# Editing a nanobody against a DJ-1/PfpI family protein

A helical tryptophan, with its broad indole ring, was the most distinctive residue of this binding site. The target was a DJ-1/PfpI family protein from Campylobacterales, possibly a single domain of it, and the binder was a nanobody. Every structure and outcome here came from a prediction model, so the effects on binding are informed estimates that no experiment has measured.

Target sequence: MARVCVPLAKGFEEIEAVSLIDVMRRGGIDVVVAGVNEELVTGANGITLKADTDIKYVIADDLDMIVLPGGWDGTYALAENPTVQQLLKEMQAKEKIVGAICAAP

Starting nanobody: QVQLQESGGGLVQPGGSLRLSCAASGSVSDDYPFGWYRQAPGKQRELVAAIDSDGDTYYADSVKGRFTISRDNAKNTVYLQMNSLKPEDTAVYYCTALDAEVLEPYWGQGTQVTVSS

Predicted structure:
Amino acid sequence: MARVCVPLAKGFEEIEAVSLIDVMRRGGIDVVVAGVNEELVTGANGITLKADTDIKYVIADDLDMIVLPGGWDGTYALAENPTVQQLLKEMQAKEKIVGAICAAP
Amino acid sequence: QVQLQESGGGLVQPGGSLRLSCAASGSVSDDYPFGWYRQAPGKQRELVAAIDSDGDTYYADSVKGRFTISRDNAKNTVYLQMNSLKPEDTAVYYCTALDAEVLEPYWGQGTQVTVSS
Repeated sequence: MARVCVPLAKGFEEIEAVSLIDVMRRGGIDVVVAGVNEELVTGANGITLKADTDIKYVIADDLDMIVLPGGWDGTYALAENPTVQQLLKEMQAKEKIVGAICAAP
Repeated sequence: QVQLQESGGGLVQPGGSLRLSCAASGSVSDDYPFGWYRQAPGKQRELVAAIDSDGDTYYADSVKGRFTISRDNAKNTVYLQMNSLKPEDTAVYYCTALDAEVLEPYWGQGTQVTVSS
């Protein structure tokens, strides 16, 4: 069973994030939604999602893929977060899938 | 692998204009989105404007209609035209670029913009 992390930071694009999560879960994928230092994460358009866990508890060995949703503020918040950057480097080093949706809506 | 160098900051009177430039060098791609952040003393850094590889732009509400971001891919340069400047625009402005394939951010050192009488 594939396991995918979708990290969320303040300013994420809600349509992209929810679509990724929903479509993957409908396909039988185990999706973990991880907040960046927040349990309740507010997107670029004011919609707040409750994360399943915090990014600091996500371990690369447990994942097959990490997918980054869009949103200008959200993307830069993920890019500059040391925990997210460490996880991305571990995923790449383990030759696991790293996906990203473009920052432009 | 990408270096960003900002220029064009300075002191300007309220209502004035400045044009910031950000020259990118190194392994720069036309596919990189670019942005401008600013940070005023005692405030959190905020994204002011951004432009993606397709030329689509974003502006913070506080600058809409006054600021314009543009890019010249032939020169690997991004511009921020700032018009009708207000004292609250006073901040250090940082150019950013993002290598979307590996989600690696690049930052410039910043350029000071001061709007004061």

Residues are numbered sequentially along each chain, with no antibody scheme. In the starting model, the binder's P33 (CDR1), L47 (framework), and A50, D52 and Y58 (CDR2) surrounded that tryptophan, W72. The binder's Y37 and T96 met the target's Y76, and its R45 formed a salt bridge with the target's E80. From CDR3, L103 lay against the target's L68, L78, A79 and L88, and P105 against A79. Each mutant was compared with the parent sequence, meaning the best design up to that point.

1. D52N improved the modelled interface. In CDR2, the aspartate had rested against the target's W72 and A104, whereas the asparagine made no consistent contact in this model, so the contacts did not explain the gain. Asparagine keeps roughly the same shape without the charge, which may have suited a spot beside an aromatic ring and near the target's acidic D73. This mutant became the parent sequence.

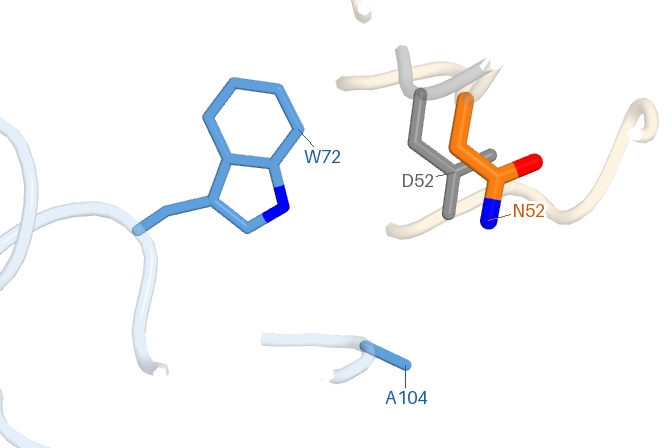
D52N beside the target's W72 and A104, with the old side chain in gray, the new one in orange and target residues in blue. These views use one predicted model apiece and draw its polar contacts as dashes; the discussion ignores those that don't recur across predictions.

2. With A100L/P105L, both in CDR3, the nanobody was more likely to bind, by the model. The binder's A100 had made no lasting contact, and L100 only grazed the target's T75, C102 and P105. At binder position 105, proline had lain against the target's Y76 and A79, and leucine extended that packing to E80. The framework shifted too: Y37 gained packing against Y76 and E80 and traded a hydrogen bond with D73 for one with E80, while P33 and L47 lost their packing on W72. Leucine's longer reach plausibly helped, but neither edit was tested alone. Both were carried forward.

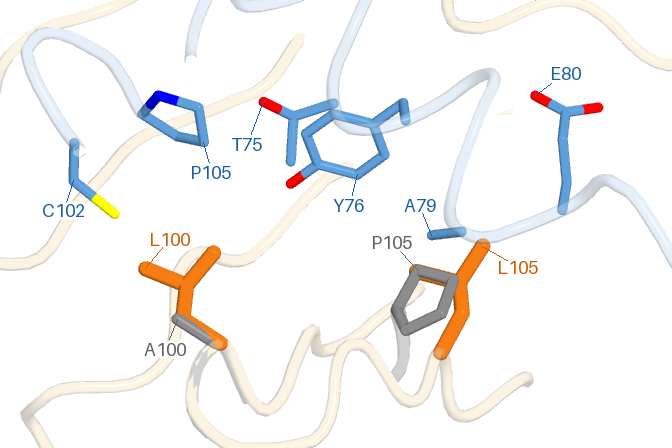
P105L and A100L with the target's T75, Y76, A79, E80, C102 and P105.

3. I51N/Y58Q/L103E/L105H made the nanobody far less likely to bind, by the model. No reliable placement emerged, so only the old contacts offered clues. In CDR2, I51 had brushed the target's W72, and Y58 had packed against W72 and D73 while hydrogen-bonding to D73. Glutamate at 103 would have brought a charge into the nonpolar patch around the target's L68, L78 and L88, a likely cost, although the other edits could have contributed. The parent sequence stood.

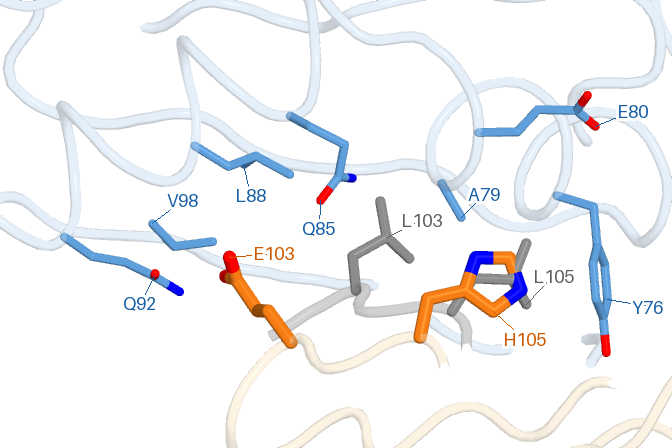
L103E and L105H laid onto the parent's pose, with the target's Y76, A79, E80, Q85, L88 and Q92.

4. P33E left the modelled interface essentially unchanged. This CDR1 proline had been resting on the target's P105, and the glutamate hydrogen-bonded to Y76 instead. The binder's V102 also settled against the target's Q92. A new hydrogen bond need not be a net gain, since polar groups give up water to form it, and here some packing was lost as well. The edit was not kept.

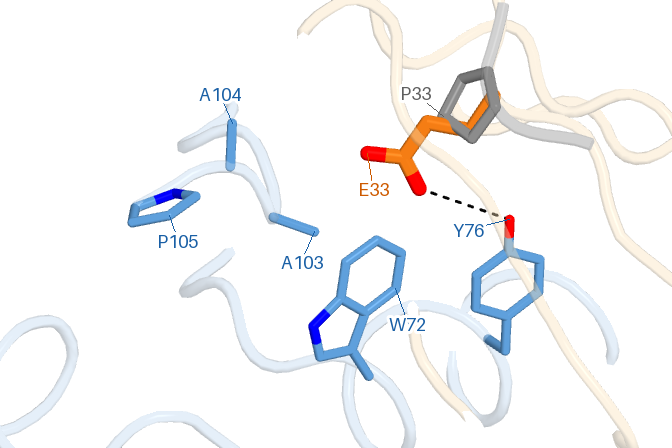
P33E with the target's W72, Y76, A103, A104 and P105.

5. V102I made no appreciable difference to predicted binding. The CDR3 valine had skimmed the target's Q92, and the slightly larger isoleucine skimmed Q85 and L88 too. These contacts were all light, which suggested that an extra carbon at the rim buried little surface. The parent sequence kept its valine.

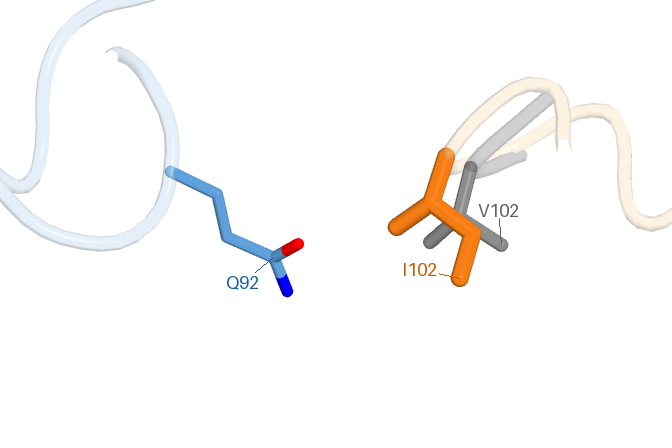
V102I beside the target's Q92.

6. Under P33D/T57A/L98Q/L105F, the modelled interface deteriorated sharply. The model could not settle on a complex. In the parent, the binder's L98 and L105 had both packed against the target's Y76, P33 had met the target's P105, and T57 in CDR2 had lightly touched W72. Making one leucine polar and the other bulkier may have spoiled the fit around Y76, but the effects could not be separated. The mutant was discarded.

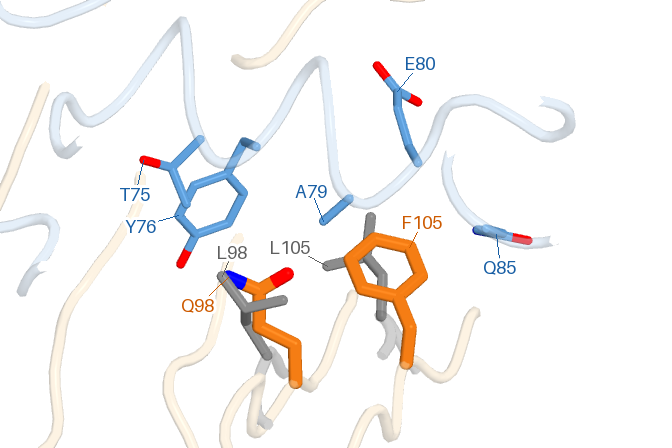
L105F and L98Q with the target's T75, Y76, A79, E80 and Q85.

7. I51F/L98Y/L103D/L105R was much less likely to bind, by the model. It had no dependable pose. All three replaced CDR3 leucines had packed against the target, while I51 had only grazed W72. Arginine at 105 might have been expected to pair with the target's E80, but any such benefit did not rescue the combination. Aspartate at 103 again put a charge where nonpolar packing had been. None of the edits was retained.

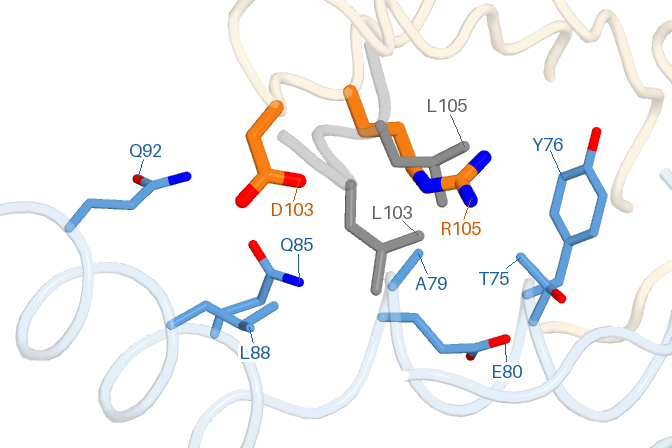
L103D and L105R laid onto the parent's pose, with the target's T75, Y76, A79, E80, Q85, L88 and Q92.

8. F34Y/Y58L/L98R/L100Y caused a large deterioration of the modelled interface, and the binder's position became uncertain. F34 in CDR1 and L100 had made only glancing contacts. Leucine at 58, however, could not supply the tyrosine's hydrogen bond to the target's D73, and arginine at 98 introduced a charge where leucine had met Y76. Either could have mattered, and the parent sequence was unchanged.

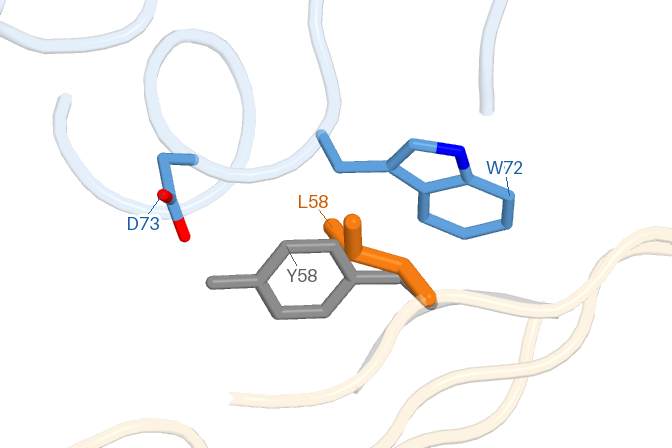
Y58L laid onto the parent's pose, with the target's W72 and D73.

9. For I51V/T96F/L98Q/L100I, binding was far less likely, by the model. No trustworthy complex was predicted. The edits at 51 and 100 were conservative and affected light contacts. T96, at the base of CDR3, had just reached the target's Y76, so phenylalanine may have crowded that ring, while L98Q put an amide in place of nonpolar packing against it. The mutant was dropped.

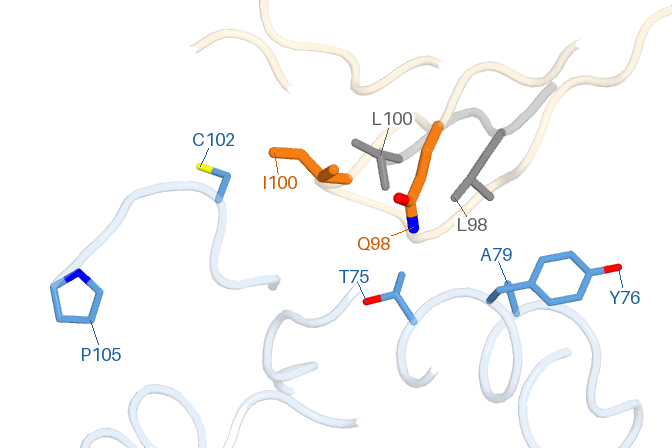
L98Q and L100I with the target's T75, Y76, A79, C102 and P105.

10. The modelled interface of P33V/Y58F/V102P/L105Y deteriorated severely. V33 left the target's P105 and only brushed W72 and Y76. F58 still packed on W72 but, lacking a hydroxyl, lost the bond to D73. Y105 kept the leucine's contacts and added a hydrogen bond to E80. Meanwhile the unedited L103 lost its packing on L78 and its backbone hydrogen bond to Q85. P102 still skimmed Q92, but proline restricts the backbone and may have displaced its neighbor. The parent sequence was retained.

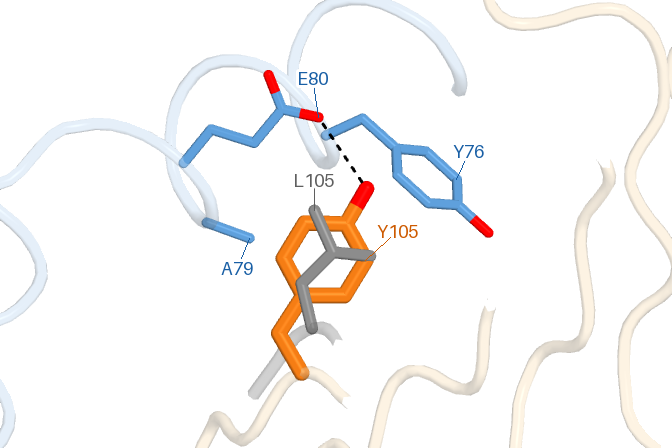
L105Y with the target's Y76, A79 and E80.

11. P33A/N52F/T57L/L103H left the nanobody much less likely to bind, by the model, with no credible pose. In the parent, N52 had by now come to rest against the target's W72, T57 lay just within reach of it, and P33 met the target's P105. Larger side chains at 52 and 57 may have crowded the tryptophan, and a polar histidine may have fitted L103's patch poorly. These edits were set aside.

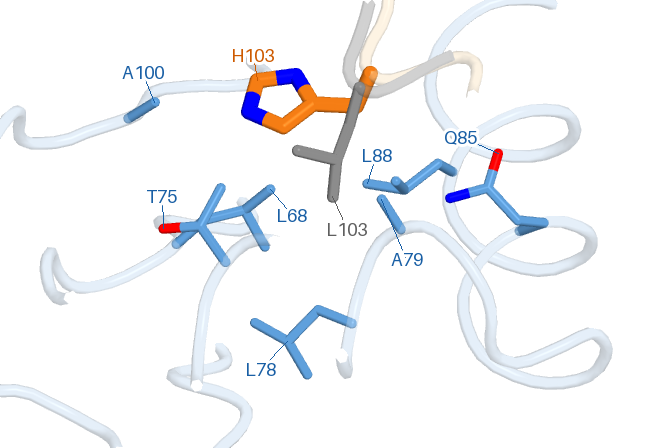
L103H with the target's L68, T75, L78, A79, Q85, L88 and A100.

12. With D56I/L100F/L103Y/L105I, the modelled interface deteriorated. I56 in CDR2 grazed the target's W72, as the aspartate had, and F100 packed more firmly on the target's T75 and P105. Y103 kept L68, A79, L88 and the backbone bond to Q85, and reached the target's T75 and A100, but lost L78. I105 held Y76 and A79 but lost E80. Added bulk seemingly did not make up for the altered fit, and the parent sequence stayed.

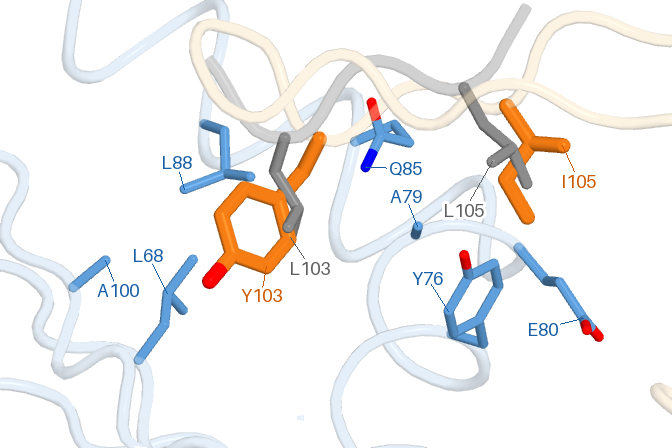
L103Y and L105I with the target's L68, Y76, A79, E80, Q85, L88 and A100.

13. A50M/I51D/T57V/T96W was far less likely to bind, by the model, which found no convincing arrangement. The binder's small A50 had fitted against both W72 and Y76 of the target, while the other three residues had only brushed one ring or the other. Methionine and tryptophan may have been too large there, and aspartate at 51, a position that usually faces the nanobody's core, may have disturbed the fold. Nothing was carried forward.

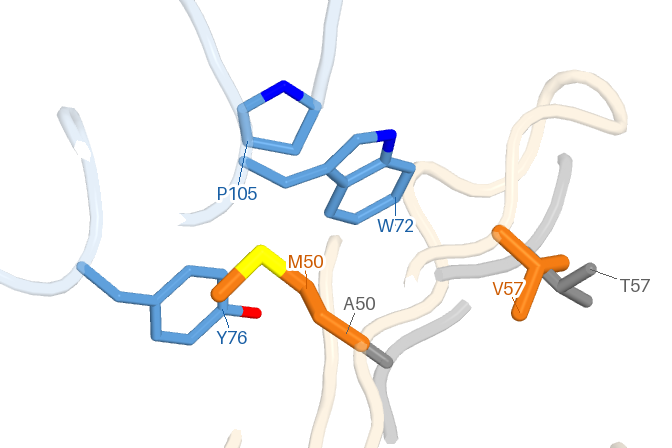
A50M and T57V laid onto the parent's pose, with the target's W72, Y76 and P105.

14. P33E/S53N/Y58H/V102I improved the modelled interface. E33 again exchanged packing on the target's P105 for a hydrogen bond to Y76, and I102 lightly touched L88 and Q92. Position 53 in CDR2 made no stable contact before or after. H58 no longer packed against D73, but preserved the tyrosine's packing on W72 and its hydrogen bond to D73 with a smaller ring. Since P33E and V102I had each been neutral alone, the gain presumably came from Y58H, S53N or the combination. All four edits entered the parent sequence.

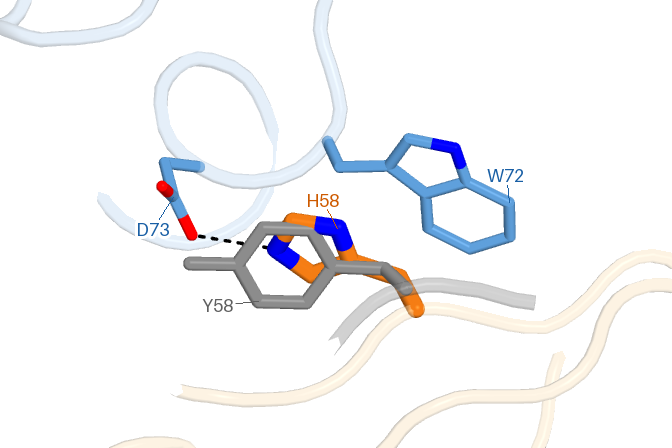
Y58H with the target's W72 and D73.

15. L98T made binding less likely, by the model. The CDR3 leucine had packed against the target's Y76, which threonine scarcely reached. As the only edit, it showed that this position mattered, probably because a shorter, more polar side chain covered less of the ring. The leucine was kept.

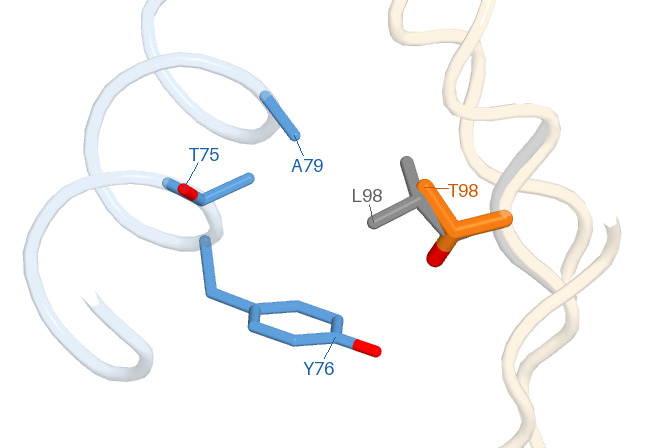
L98T with the target's T75, Y76 and A79.

16. With L98V, the modelled interface deteriorated greatly. Valine still packed against the target's Y76, so the contacts did not explain the size of the loss. Valine and threonine are both shorter than leucine and branch next to the backbone, which suggested that shape mattered here and that being nonpolar was not enough. The parent sequence again kept L98.

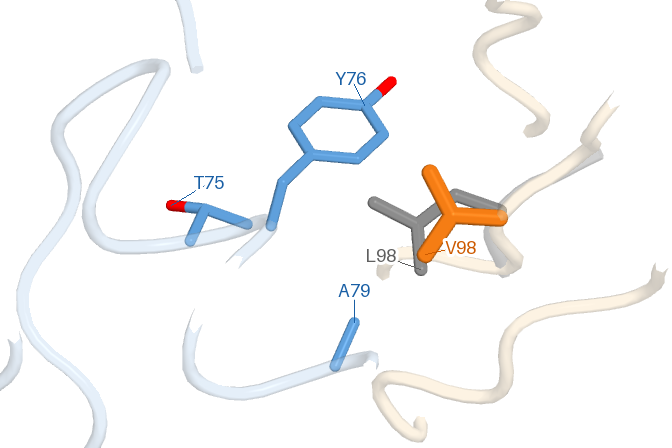
L98V with the target's T75, Y76 and A79.

The best design overall was mutant 14, which carried P33E/D52N/S53N/Y58H/A100L/V102I/P105L relative to the start. By the model it was far more likely to bind than the starting nanobody, although confidence in its interface was only moderate.

Final nanobody: QVQLQESGGGLVQPGGSLRLSCAASGSVSDDYEFGWYRQAPGKQRELVAAINNDGDTHYADSVKGRFTISRDNAKNTVYLQMNSLKPEDTAVYYCTALDLEILELYWGQGTQVTVSS

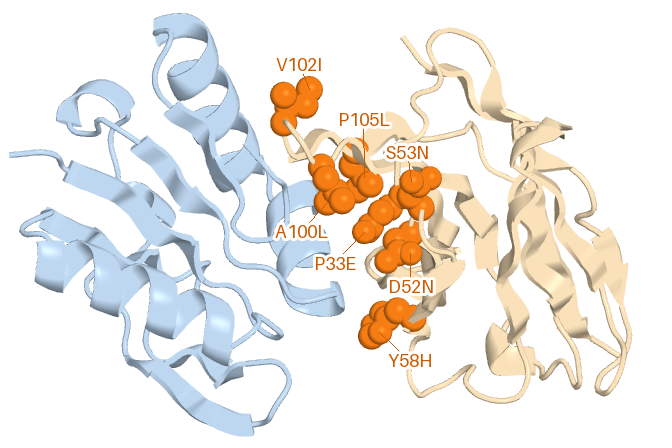
The final complex, with the target in pale blue, the binder in pale orange and the side chains that differ from the start as orange spheres.

For this target, the predictions favored close packing around the rings of W72 and Y76 and on the nonpolar patch of L68, L78, A79 and L88. Three CDR3 leucines carried much of it: L98 against Y76, L103 in the patch with its backbone bonded to Q85, and L105 across Y76, A79 and E80. Around W72, the best model had a small A50, a neutral N52 and a ring at 58 able to hydrogen-bond to D73. The binder's E33, Y37 and L47 completed the surroundings of Y76, with Y37 also bonding to E80.

The clearest thing the predictions disfavored was replacing L98 with a shorter, beta-branched residue. They also weighed against charge at 103, bulk at 50 or 96, proline at 102 and loss of the hydrogen-bond donor at 58, though those edits were only tested in combinations.